Side-chain changes in a minibinder against staphostatin B

The target is staphostatin B: MYQLHFIHINDDALTLTKSKQDTIHLFIGNWINPSAQKSISIRTGVDTNHNQYQILQIDTEHQRIKLTSEEDPQLMYILDYEDTNHIFIQTSVKNSYGTSRPIRYEKF

The starting minibinder is: QELSASPEALDKAWNRLLDLQKELARIEEEGPWGFLGASAAKEALEREIEEAKKQFSPENLKKIFDFYEAAAQ

Modelled complex:
Amino acid sequence: MYQLHFIHINDDALTLTKSKQDTIHLFIGNWINPSAQKSISIRTGVDTNHNQYQILQIDTEHQRIKLTSEEDPQLMYILDYEDTNHIFIQTSVKNSYGTSRPIRYEKF
Amino acid sequence: QELSASPEALDKAWNRLLDLQKELARIEEEGPWGFLGASAAKEALEREIEEAKKQFSPENLKKIFDFYEAAAQ
Repeated sequence: MYQLHFIHINDDALTLTKSKQDTIHLFIGNWINPSAQKSISIRTGVDTNHNQYQILQIDTEHQRIKLTSEEDPQLMYILDYEDTNHIFIQTSVKNSYGTSRPIRYEKF
Repeated sequence: QELSASPEALDKAWNRLLDLQKELARIEEEGPWGFLGASAAKEALEREIEEAKKQFSPENLKKIFDFYEAAAQ
């Protein structure tokens, strides 16, 4: 039984270069970690029925995106691209200690 | 301390720490297939990660968050 989590990346208010758009699109899709029994759907756009994530940084060089949760703005999500079938997700809390361990997700 | 870290320097150091943590996670996901060499590489990487974490006090983490939030506006 998998927990499904949605990451809706709010890019609505941004004018993005093509390279930044391409970087966001690396993460779009459905991702699973069987060991953690977690499934994550990553999408762009606004959906008032789901928690929105605001873009803090798009790092095209590292293929990395830093997001903040609207529901919990002290929480930073860090999305790291590995290849077409794998990403890493980790979190950090403002004014706290370090980061969580990155968790690898595979595309499904 | 002796030299104050600029937000740009902290951003670079933060991304290096993230790279190290990603590499450790990669090794851990490969599991027992990494055999004996992976154990030594893992231990060295863990030590490097702990050393890199030393500069990320709560104060410096706040600086990084504020830097990203300001740049996003």

All structures and binding effects described here come from computation, not from measurement.

The first candidate, L18E, is far less likely to bind than the starting design, by the model. Leu18, in the binder's first helix, rests against target Arg64 and Ile78, and the glutamate variant has no reliable bound pose. Burying a carboxylate beside isoleucine probably costs more than the nearby arginine can repay.

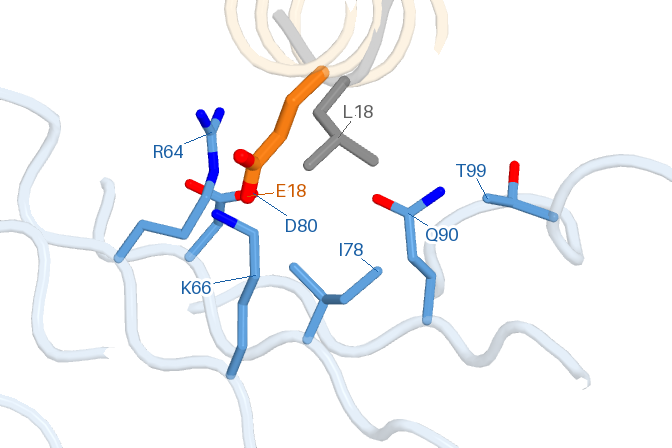
L18E is overlaid on the earlier pose near target Arg64 and Ile78, with the old side chain gray, the new one orange and target residues blue. Here and below, any dashes link polar atoms that lie close in one sampled model; a bond that most other predictions lack is treated as absent in the text.

K22S brings a large predicted loss. One turn further along the helix, Lys22 lies across target Asp80 and Phe88 and hydrogen-bonds to the backbone of Tyr81. The variant cannot be placed with confidence, but serine is presumably too short to reach these partners.

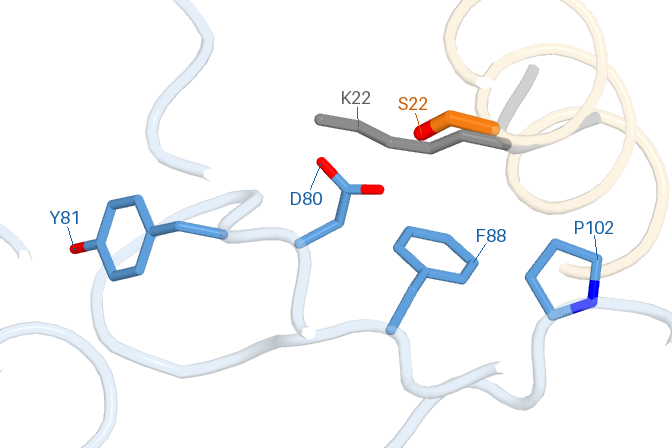
K22S is overlaid on the earlier pose beside target Asp80, Tyr81 and Phe88.

With D19A, the design is expected to be a much weaker binder. Asp19 forms a salt bridge with target Arg64, which alanine cannot do. No dependable pose remains, suggesting that this charge pair helps to position the first helix.

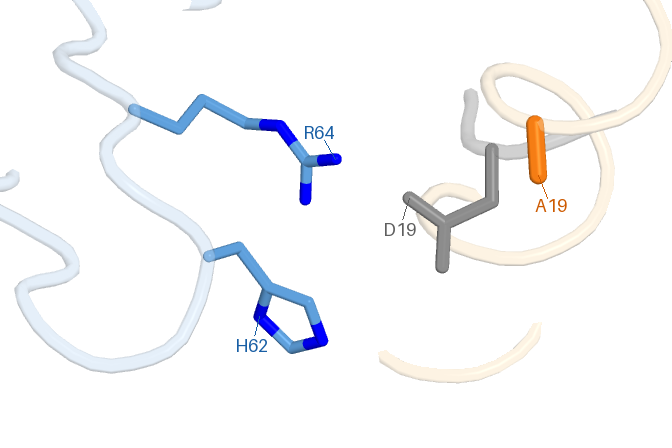
D19A is shown with target His62 and Arg64.

E29D leaves the prediction essentially unchanged, and the starting design remains the running best. Late in the first helix, either acid leans on target Arg104, so the extra methylene of glutamate seems unimportant.

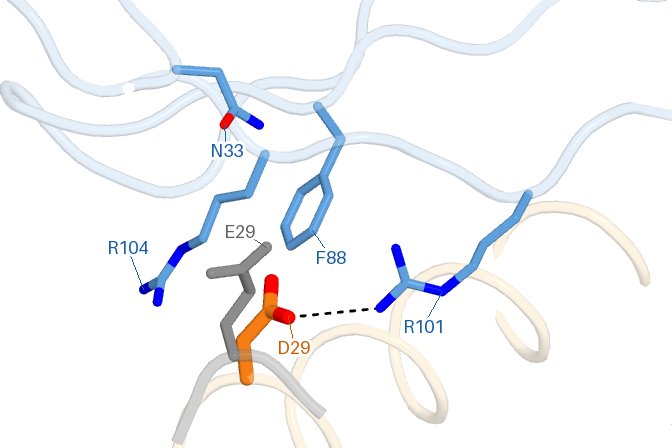
E29D is shown near target Phe88, Arg101 and Arg104.

F65K gives a predicted gain and becomes the running best. In the third helix, Phe65 sits against target Met76, Ser92, Val93 and Lys94. Lysine keeps the Met76 contact, touches target Leu56 and hydrogen-bonds to the backbone of Pro73 and Gln74, a loop whose carbonyls suit an ammonium group. The interface also shifts. Binder Asp66 and Glu69 lose their salt bridges to target Lys94, while binder Asp11 pairs with target Lys66 and binder Phe56 makes a backbone hydrogen bond to target Gly98. The gain may owe something to this wider rearrangement.

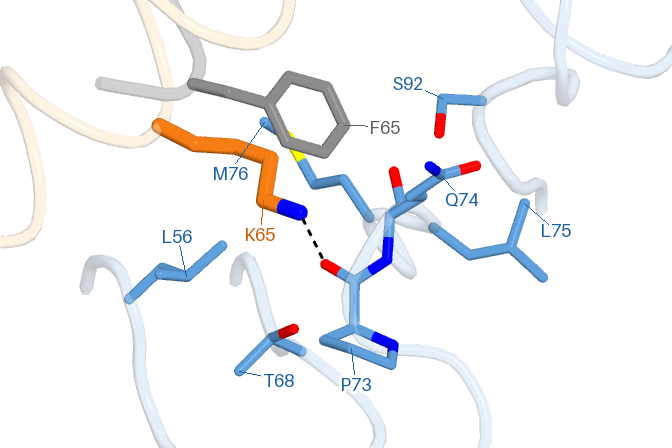
F65K is shown among target Leu56, Pro73, Gln74 and Met76.

The next candidate, L61N, is less likely to bind, by the model. Leu61 in the third helix only grazes target Ser92 and Gly98, and asparagine lies just as loosely near Lys94, Ser96 and Tyr97. The cost may arise nearby, where the Phe56 backbone bond disappears and binder Ser57 and Pro58 let go of target Tyr97 and Asn95.

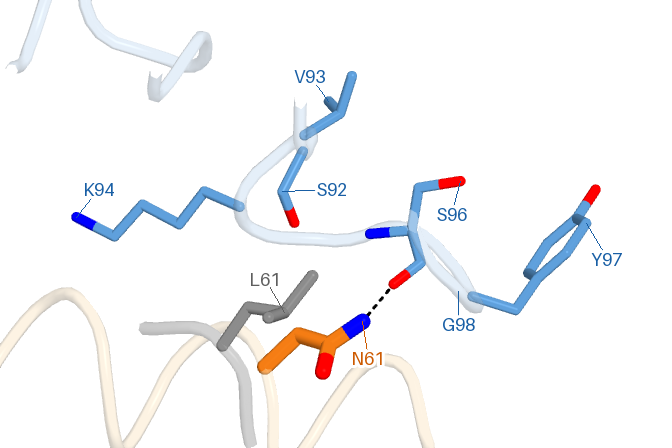
L61N is shown with target Ser92, Lys94, Ser96, Tyr97 and Gly98.

For L18R, the predicted loss is large. Leucine's fit against target Arg64 and Ile78 gives way to an uncertain pose. Repulsion from Arg64 could contribute, but since glutamate also fares badly, the simpler inference is that this site needs a nonpolar side chain.

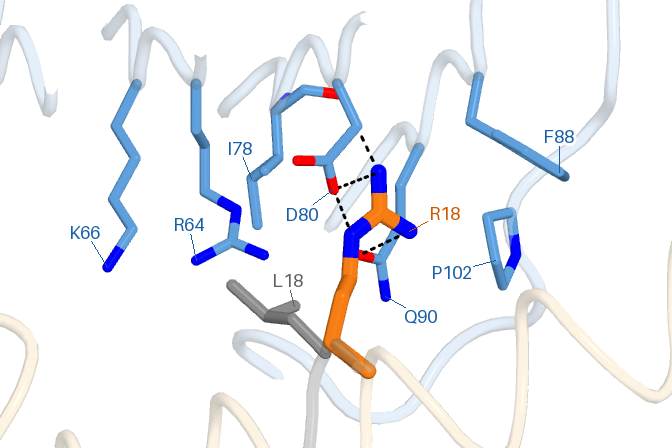
L18R is shown near target Arg64, Lys66 and Ile78.

The combination L17R+L18I+K22Q+E69P is expected to be a far weaker binder. Beforehand, Leu17 skims target Gly98, Leu18 and Lys22 hold their packing sites, and Glu69 touches target Leu56. Afterwards there is no trustworthy pose. Altered shape at 18, lost charge at 22 and a proline in the third helix are all plausible causes, and no single mutation can be blamed.

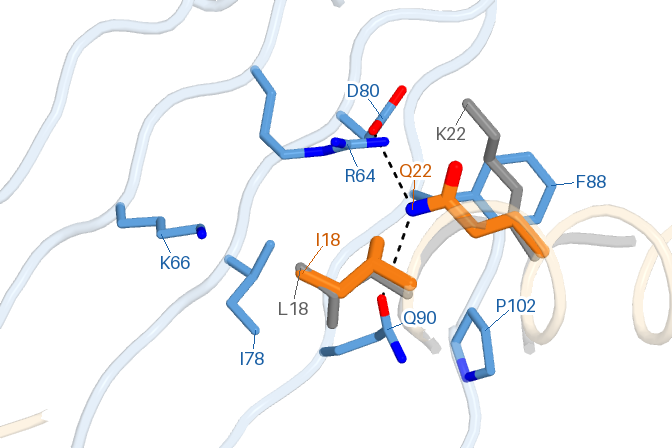
L18I and K22Q are shown with target Arg64, Ile78, Asp80 and Phe88.

R26Q is about as likely to bind as the running best, by the model, and is not kept. In the first helix, Arg26 forms a salt bridge with target Glu82 and rests on Phe88. Glutamine preserves the packing and offers Glu82 a hydrogen bond, apparently an adequate substitute.

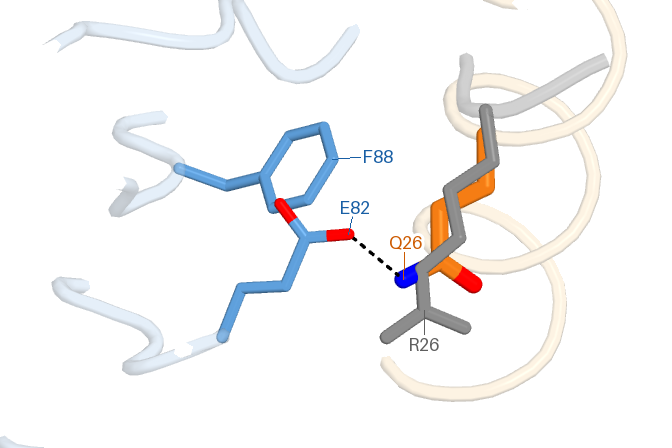
R26Q is shown beside target Glu82 and Phe88.

K65R results in a predicted loss. Arginine still bonds to the backbone of target Pro73 and adds a hydrogen bond to Thr68, but gives up the Gln74 bond and the packing on Leu56 and Met76. Binder Phe56 also loses its backbone bond. Positive charge alone seems insufficient here, and the broad guanidinium group may fit less well than lysine's small tip.

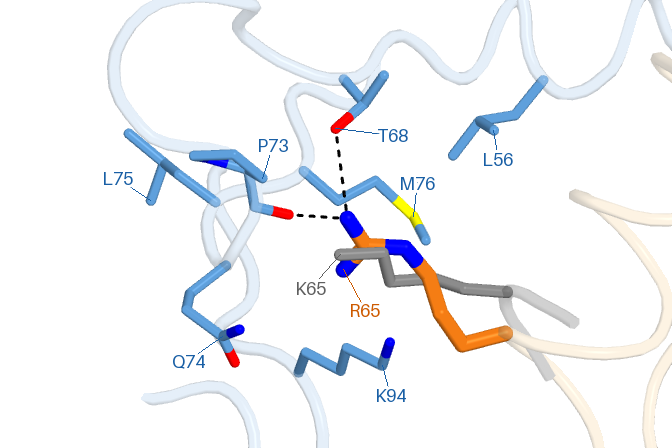
K65R is shown among target Leu56, Thr68, Pro73 and Met76.

E29Q makes no appreciable difference to predicted binding and is set aside. Glutamine lies against target Arg104 as glutamate does, which suggests that this contact depends little on charge.

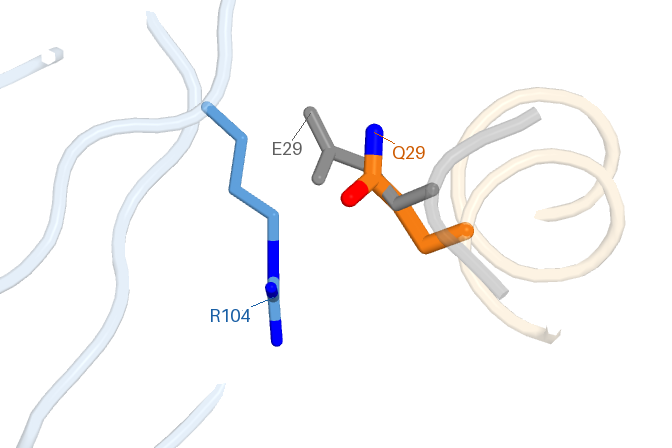
E29Q is shown next to target Arg104.

W14F is expected to be a stronger binder, and it joins F65K in the running best. Trp14, in the first helix, contacts target Met76, Gly98 and Thr99. Phenylalanine retains Met76 and Thr99 and exchanges Gly98 for Lys66, while binder Asp11 loses its salt bridge to that lysine. The smaller ring may settle more easily between the target's methionine and the hydrocarbon part of its lysine.

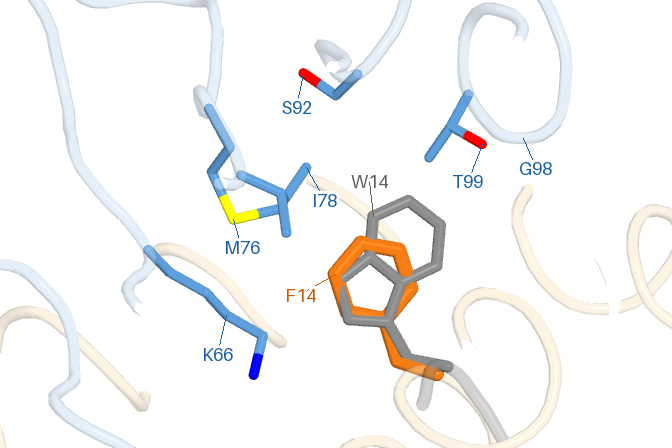
W14F is shown with target Lys66, Met76, Gly98 and Thr99.

L61N, now made in the design carrying Phe14, gives a predicted loss. Residue 61 trades its contact with target Ser92 for one with Tyr97, and binder Ala25 parts from target Pro102. The amide gains no hydrogen bond to the target, perhaps leaving the lost leucine packing uncompensated.

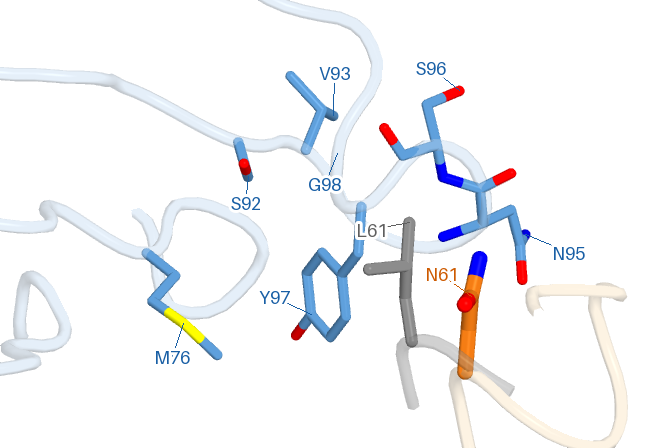
L61N is shown near target Met76, Ser92 and Tyr97.

The candidate R26Q+A41R+L61N+K65H is more likely to bind, by the model, and all its mutations pass into the running best. His65 gives up lysine's bond to target Pro73, packs against Met76, Ser92, Val93 and Lys94 as the original phenylalanine does, and adds a hydrogen bond to Ser92. Asn61 now bonds to the backbone of target Ser96 and Gly98. Binder Asp66 regains its salt bridge to target Lys94, and binder Phe14 reaches target Ile78. Gln26 again hydrogen-bonds to target Glu82, while position 41, in the second helix, has no lasting target contact before or after. Histidine may allow asparagine to find partners that it misses alongside Lys65, but the contributions cannot be separated.

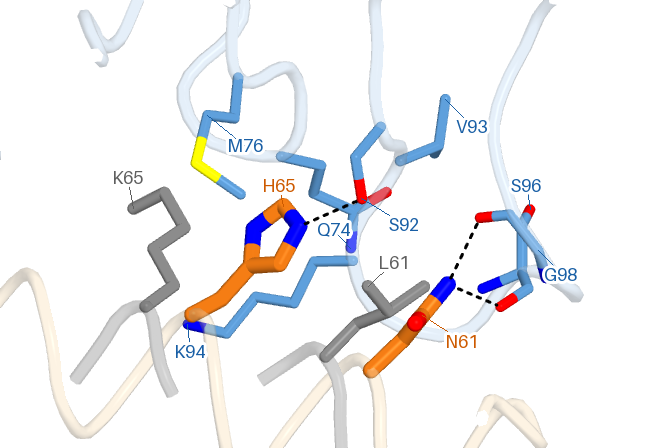
K65H and L61N are shown with target Met76, Ser92, Lys94, Ser96 and Gly98.

Y68N is expected to be a much weaker binder. Near the end of the third helix, Tyr68 covers target Leu56, Lys66 and Met76, whereas asparagine makes no persistent contact. Binder Phe56 and Pro58 also lose contacts with the target loop from Asn95 to Gly98, so the ring may steady more than its own patch.

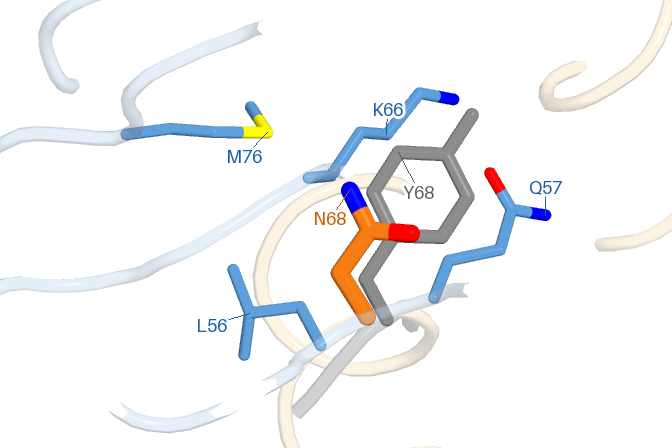
Y68N is shown beside target Leu56, Lys66 and Met76.

L18S+D19N+E29V+E69F produces a large predicted loss. Ser18 leaves target Arg64 and Ile78 to hydrogen-bond with Gln90, and Asn19 reduces the Arg64 salt bridge to a hydrogen bond. Val29 still touches target Arg104. Phe69 rests on target Leu56 and Thr68 but forfeits the salt bridge to Lys94. The earlier single mutations make positions 18 and 19 the likeliest causes, though this candidate does not isolate them.

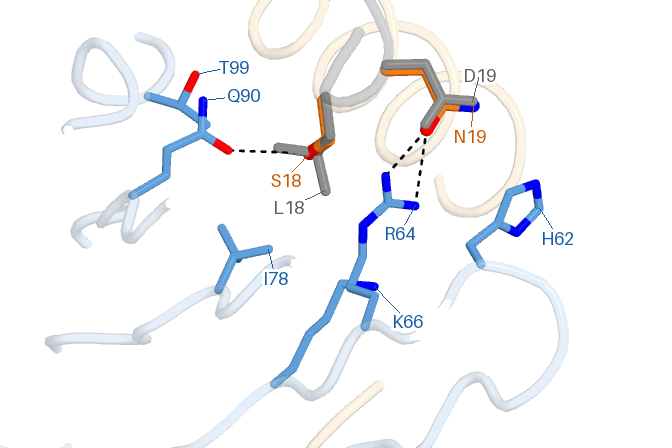
L18S and D19N are shown with target Arg64, Ile78 and Gln90.

E29Y yields neither a clear predicted gain nor a loss, and the running best stands. Tyrosine keeps the contact with target Arg104, bonds to its backbone and reaches Phe88. The contacts do not explain why these additions bring no benefit.

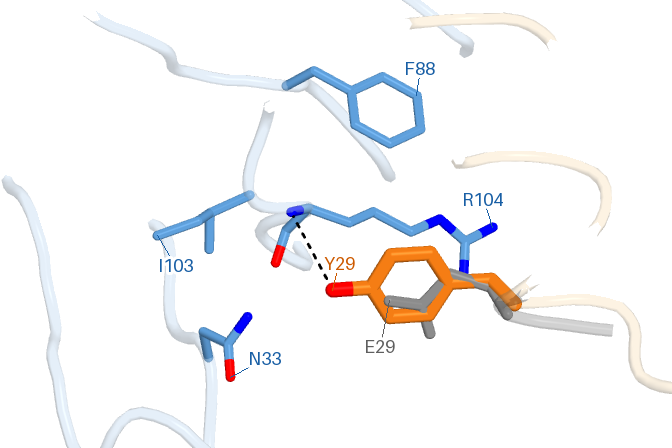
E29Y is shown near target Phe88, Ile103 and Arg104.

The best design overall carries W14F+R26Q+A41R+L61N+F65H and is expected to be a far stronger binder than the start. Its sequence is: QELSASPEALDKAFNRLLDLQKELAQIEEEGPWGFLGASARKEALEREIEEAKKQFSPENNKKIHDFYEAAAQ

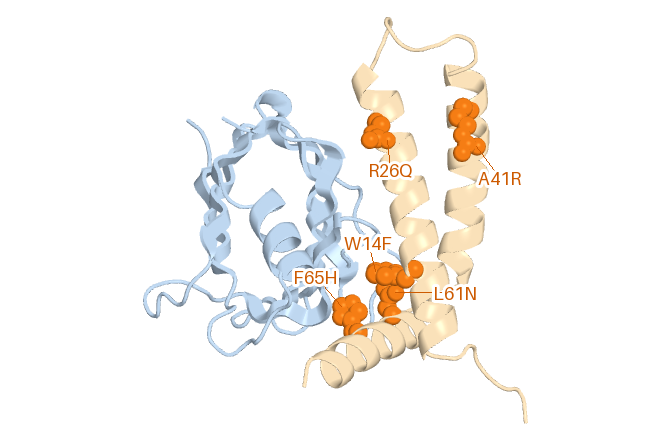
The final complex is shown with the target pale blue, the binder pale orange and the side chains that differ from the start as orange spheres.

The predictions favor a binder that holds staphostatin B with its first and third helices. On the first, they favor nonpolar leucine at 18 against target Ile78 and Arg64, aspartate at 19 to pair with that arginine, and a long lysine at 22 reaching target Asp80, Tyr81 and Phe88. Phenylalanine is preferred to tryptophan at 14. Position 26 accepts arginine or glutamine opposite target Glu82, and position 29 tolerates acidic, amide and aromatic side chains.

On the third helix, the predictions favor tyrosine at 68 over target Leu56 and Met76, and a residue at 65 that both packs on Met76 and forms hydrogen bonds, as lysine and histidine do. Asparagine at 61 is favored only in the combination that includes His65, where it bonds to the target's loop backbone; alongside Lys65, leucine does better. The changes to avoid are a charge at 18, removal of the acid at 19, short polar side chains at 22 or 68, and arginine in place of lysine at 65.